Engineer: The target is a head-tail adaptor from Stappiaceae, with this sequence: MRAGAYRTPVKLEQPVHTAAADGSASLVYLFAGDDFAQIKPLRQSETLRSGRLEGIATHQLRLRYRDDLAGGWRILSGQRTFRILSTAAADDRSREIICLAEEEGT

The starting design is a 64-residue minibinder: HRLPMDFKEIPDYGRGELTLEVFFKDREGRPQTTKAYIPKLEPSEEKIESSKENVHKIIERLLQ

Backbone model:
Amino acid sequence: MRAGAYRTPVKLEQPVHTAAADGSASLVYLFAGDDFAQIKPLRQSETLRSGRLEGIATHQLRLRYRDDLAGGWRILSGQRTFRILSTAAADDRSREIICLAEEEGT
Amino acid sequence: HRLPMDFKEIPDYGRGELTLEVFFKDREGRPQTTKAYIPKLEPSEEKIESSKENVHKIIERLLQ
């Protein structure tokens, strides 16, 4: 029953930052697996509360706990792309991670 | 000597990115594939080469 809360299949993409041979920074994303998430849009008031982060949070994503997700990662649902701004465990007893994310592009 | 890897470049016009499909064999000789993404549809050849090199190094580290 409660196991069905994470209904949206997603793909996870890890940012990789390296220096190029000419000294410039380089960014590429590496596929880091599939998961399931609960995706909820944030209200306008919640968006203002999140405004101090790098970017503007537009959605909250809940996943079963994993220790690898971090700011800069992308979560994809179909053609929708969510860039993670911050992550937090829900509480000490929870096996969940909560991500605040900005939905990118068109 | 480096682990052999093949890359295919596949434009993703919907996301405005260049997908790199990566083909290699693991330590047991099993064929494997993964994907990497350059967040620009038409990156320079120099950017593509550096991205392939970075992905190559990361995959080699993961297989050790």
């Amino acid at each position: 029953m409660r196991a069905g809360a994470y209904r949206t299949p997603v793909k996870l993409e890890q940012p990789v930052h390296t220096a190029a041979a000419d000294g410039s920074a380089s960014l590429v994303y590496l596929f880091a697996g599939d998961d399931f998430a609960q995706i909820k849009p944030l209200r306008q008031s919640e968006t203002l509360r999140s405004g101090r982060l790098e970017g503007i949070a537009t959605h909250q994503l809940r996943l079963r706990y994993r220790d690898d997700l971090a700011g800069g990662w992308r979560i994809l649902s179909g053609q929708r792309t969510f860039r993670i701004l911050s992550t937090a465990a829900a509480d000490d007893r929870s096996r969940e991670i909560i991500c605040l994310a900005e939905e990118e592009g068109t | 000597h480096r682990l052999p890897m093949d890359f295919k470049e596949i434009p993703d016009y919907g996301r405005g990115e260049l997908t790199l499909e990566v083909f290699f064999k693991d330590r047991e000789g099993r064929p494997q594939t993964t994907k990497a993404y350059i967040p620009k549809l038409e990156p320079s050849e120099e950017k593509i080469e550096s991205s392939k090199e970075n992905v190559h190094k990361i995959i080699e580290r993961l297989l050790q």

Where does it sit?

Analyst: On a site made mostly of strands, with its third strand pairing against target Tyr29 and Phe31. All structures and outcomes here are computed predictions, not measurements.

Engineer: The first round is R15M. The binder's loop residue Arg15 forms a salt bridge with target Glu13, rests on Leu76 and lies near the like-charged Arg74.

Analyst: It ranks worse, with no reliable pose. Methionine may suit leucine, but it cannot replace arginine's polar contacts.

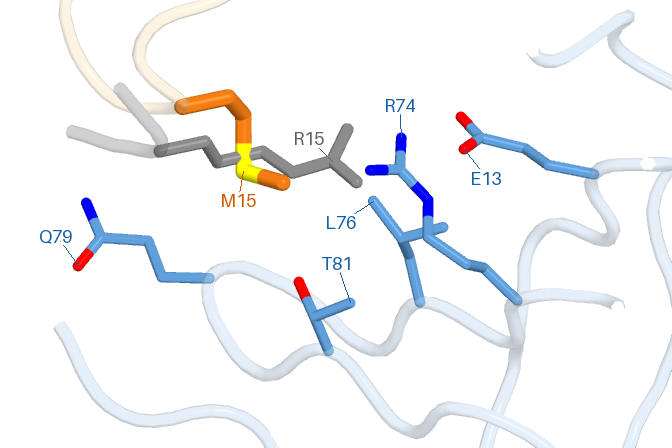
R15M near target Glu13, Arg74 and Leu76, with the old side chain gray, the new one orange and target residues blue. The close-ups each come from a single predicted structure, whose polar contacts are dashed; a bond that most other predictions lack is treated as absent in the text.

Engineer: What about R15S, replacing the same arginine?

Analyst: Serine also ranks worse than the start, and the binder's placement is uncertain. It probably lacks the reach for those contacts.

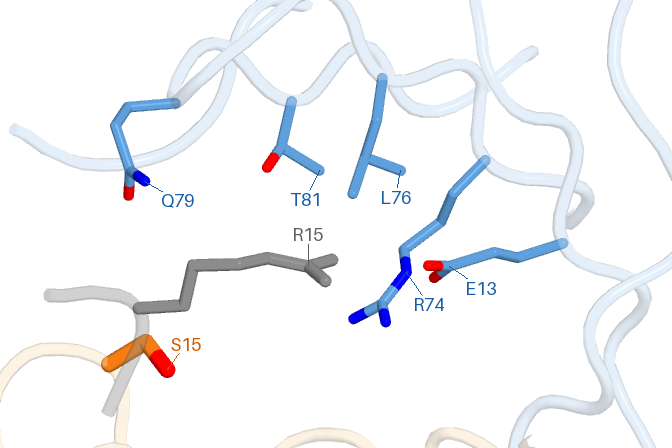
R15S, laid onto the earlier design's pose, near target Glu13, Arg74 and Leu76.

Engineer: P39F changes a binder loop proline that lies against target Leu27 and Tyr29.

Analyst: That ranks far worse. No dependable pose emerges, but proline's compact, rigid ring may shape the loop to fit there.

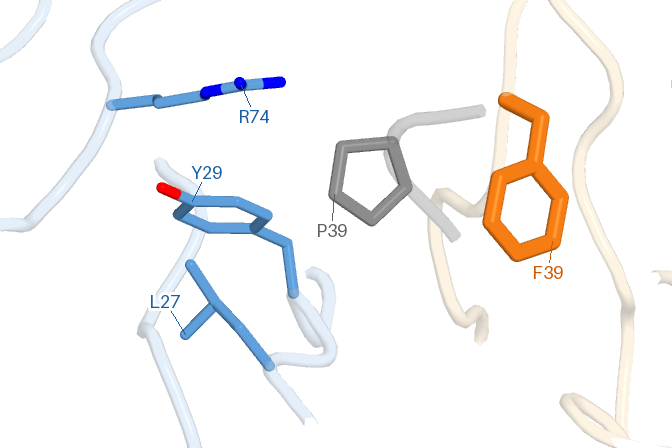
P39F beside target Leu27 and Tyr29.

Engineer: I38L is in the binder's third strand, where Ile38 contacts target Val28.

Analyst: The variant ranks worse and cannot be placed confidently. Leucine is equally large but lacks the beta-branching that favors strands, which may matter here.

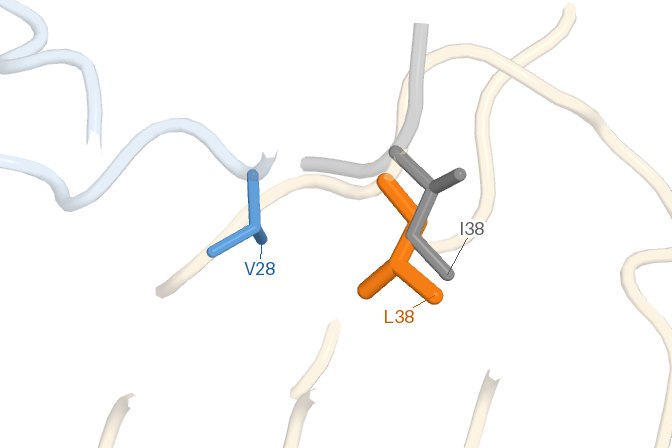
I38L beside target Val28.

Engineer: And I38Y, at that same contact with target Val28?

Analyst: Worse too, again without a trustworthy pose. Tyrosine also lacks beta-branching, so both results suggest that isoleucine's shape matters.

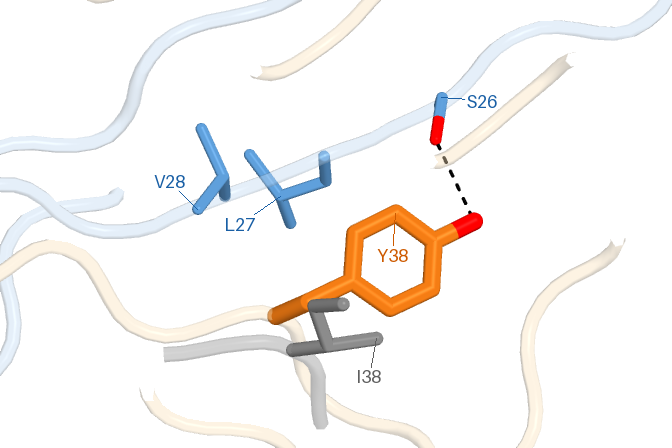
I38Y near target Ser26, Leu27 and Val28.

Engineer: I58V shortens a binder helix residue that touches target Val16.

Analyst: It ranks far better and becomes the incumbent. Val58 meets both Val16 and Leu30 on the target, although binder Pro39 loses its contact with target Leu27. The smaller side chain may let the helix settle more snugly.

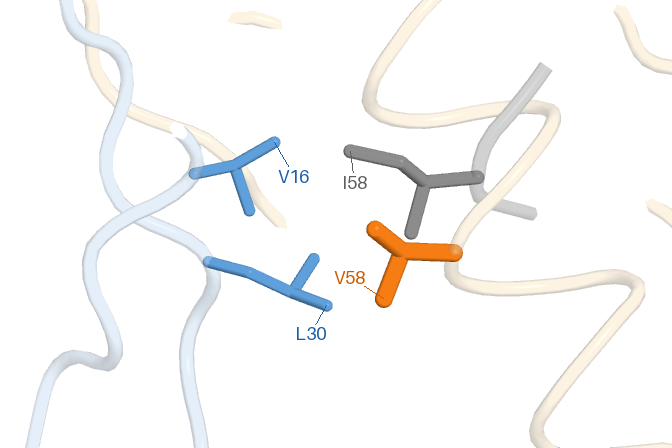
I58V with target Val16 and Leu30.

Engineer: E17R reverses a charge in the binder's second strand, where Glu17 forms a salt bridge with target Arg74.

Analyst: Against the incumbent it ranks far worse, with no reliable pose. The likely cause is an attraction turned into repulsion.

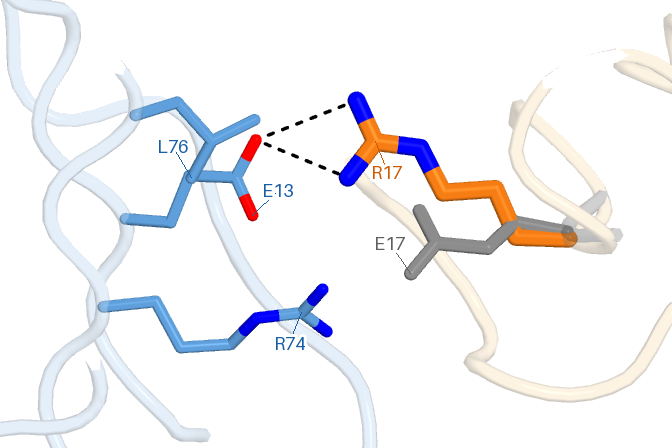
E17R near target Glu13, Arg74 and Leu76.

Engineer: What of R15K? In the incumbent, binder Arg15 hydrogen-bonds to target Thr81, touches Leu76 and remains near Arg74.

Analyst: Lysine ranks far worse. It keeps only the unfavorable proximity to target Arg74. Taken with methionine and serine, this suggests the position needs arginine's reach and hydrogen-bonding tip, beyond mere charge.

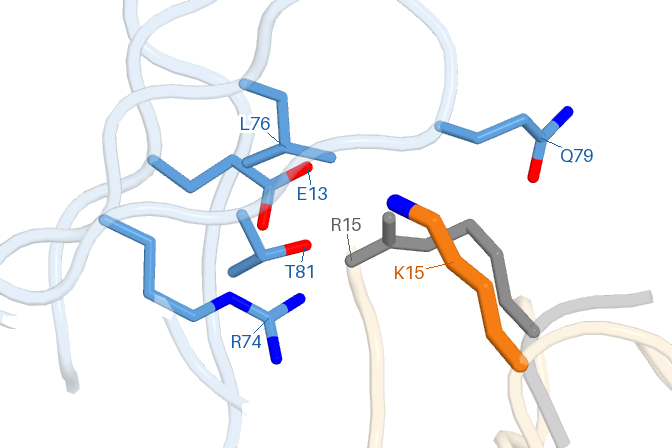
R15K near target Arg74, Leu76 and Thr81.

Engineer: E46S removes a negative charge on the binder helix, close to target Asp22.

Analyst: The ranking is about the same, so the incumbent stays. Ser46 makes no consistent target contact, and the repulsion it removes is presumably minor.

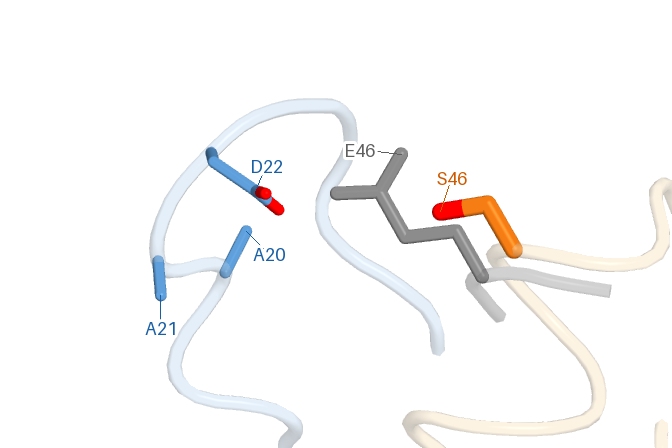
E46S near target Ala20, Ala21 and Asp22.

Engineer: K47E changes the neighboring helix residue, a lysine resting against target Ser26.

Analyst: This ranks better and is carried forward. Glu47 has no steady target contact, but binder Pro39 regains target Leu27. The benefit may be indirect, as the contacts leave its cause unclear.

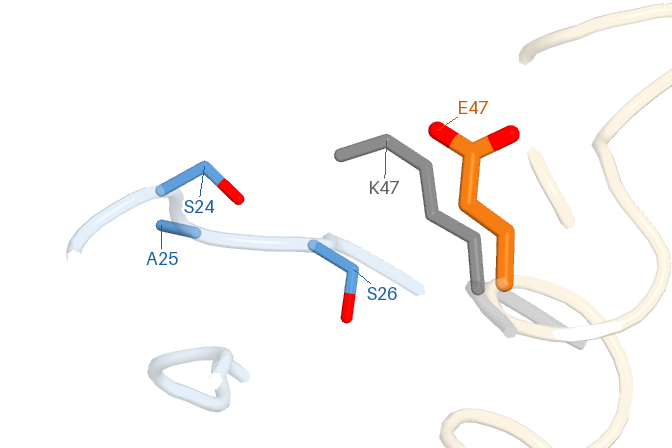
K47E near target Ser24, Ala25 and Ser26.

Engineer: P39W replaces the proline that now touches target Leu27 and Tyr29 again.

Analyst: It ranks far worse. Trp39 makes a backbone hydrogen bond with target Leu27, and binder Arg15 regains its bridge to target Glu13. However, the proline's packing disappears, and binder Arg15, Asn54 and Val58 respectively lose hydrogen bonds to target Thr81 and Thr18 and contact with Leu30. As with phenylalanine, a bulky ring seems to disturb the fit.

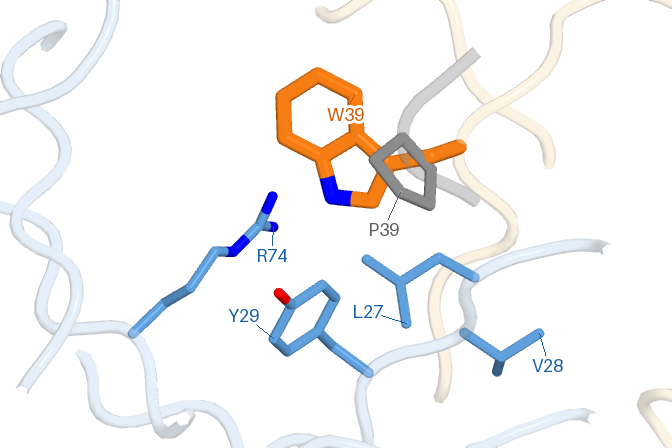
P39W beside target Leu27, Val28 and Tyr29.

Engineer: L62R sits near the end of the binder helix, where Leu62 only grazes target Leu30.

Analyst: Arginine ranks better, giving a new incumbent. It hydrogen-bonds to target Gln14 and the Phe31 backbone while lying against Leu30 and Ala32. Binder Ile59 also picks up target Leu30, though binder Arg15 leaves target Leu76. A long hydrocarbon stem with a polar tip probably suits this mixed surface.

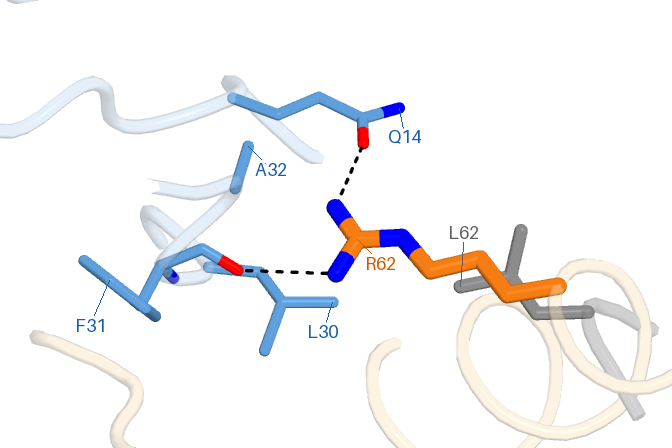
L62R with target Gln14, Leu30, Phe31 and Ala32.

Engineer: N54A trims a binder helix residue in contact with target Thr18.

Analyst: It ranks about level with the incumbent and is not kept. Ala54 just brushes target Val16, His17 and Thr18, and binder Ser50 loses its hydrogen bond to that threonine. These contacts appear to count for little.

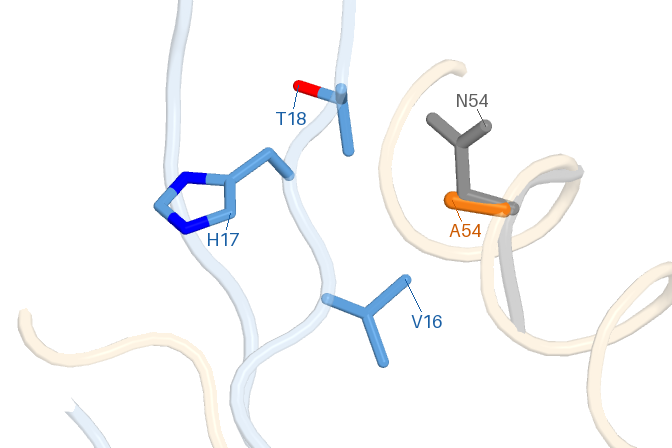
N54A near target Val16, His17 and Thr18.

Engineer: S50A removes the binder hydroxyl that bonds to target Thr18.

Analyst: The rank is essentially unchanged, so Ser50 stays. Alanine only skims target Thr18, Ala19, Ala20 and Ser26. Perhaps water serves the threonine about as well as serine does.

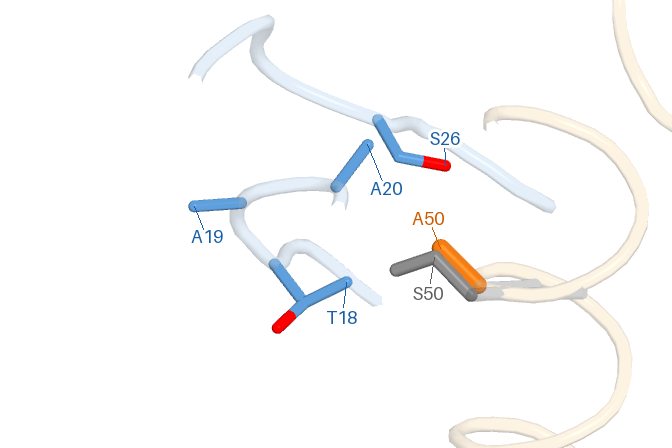
S50A near target Thr18, Ala19, Ala20 and Ser26.

Engineer: K35Y is in the binder's third strand, where Lys35 shares a backbone hydrogen bond with target Phe31.

Analyst: It ranks about the same, and the incumbent holds. The backbone bond persists. Binder Arg15 recovers target Leu76, while binder Ser50 loses its bond to target Thr18, with no evident net effect.

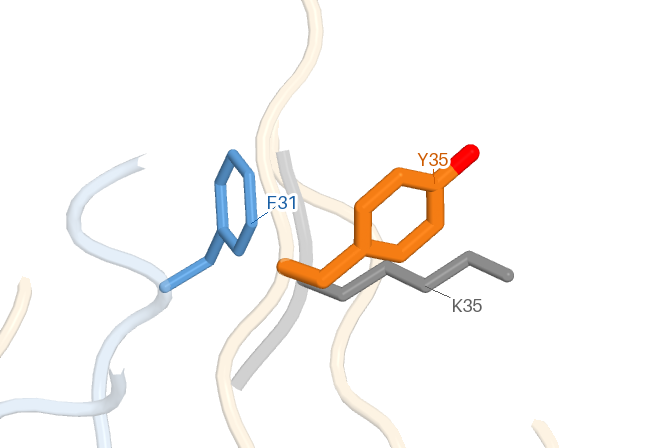
K35Y beside target Phe31.

Engineer: And K35Q, at that same backbone contact?

Analyst: Another near tie, so lysine remains. Glutamine keeps the bond to target Phe31, as tyrosine does, suggesting that this position works mainly through its backbone.

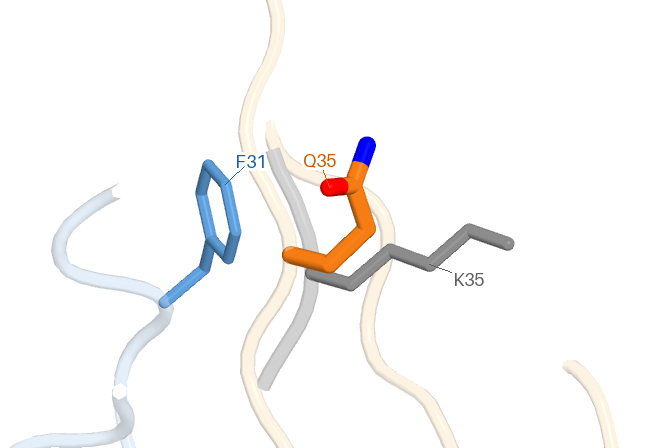
K35Q beside target Phe31.

Engineer: Which design is best overall?

Analyst: The one carrying I58V, K47E and L62R, which ranks far better than the start and has a confidently predicted interface: HRLPMDFKEIPDYGRGELTLEVFFKDREGRPQTTKAYIPKLEPSEEEIESSKENVHKVIERRLQ

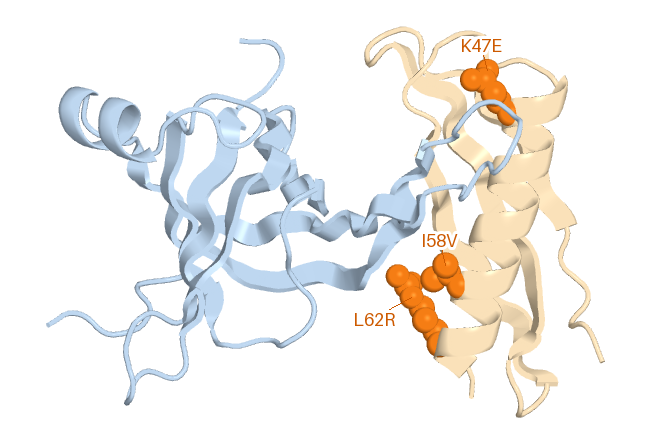
The final complex, with the target pale blue, the binder pale orange and side chains that differ from the start as orange spheres.

Engineer: So what does this target want from a binder?

Analyst: The predictions favor a strand paired with target Tyr29 and Phe31 through the backbones of binder Tyr37 and position 35. They prefer beta-branched Ile38 against target Val28, followed by compact Pro39. Nearby, they favor an acidic residue at binder position 17 facing target Arg74, and specifically arginine at 15.

On the binder helix, they favor a small hydrophobic valine at 58 over target Val16 and Leu30, arginine at 62 reaching target Gln14 and the Phe31 backbone, and glutamate over lysine at 47. Binder positions 35, 46, 50 and 54 tolerate the mutations tried. The changes predicted to hurt are aromatic rings at 39, leucine or tyrosine at 38, a positive charge at 17, and replacing Arg15, even with lysine.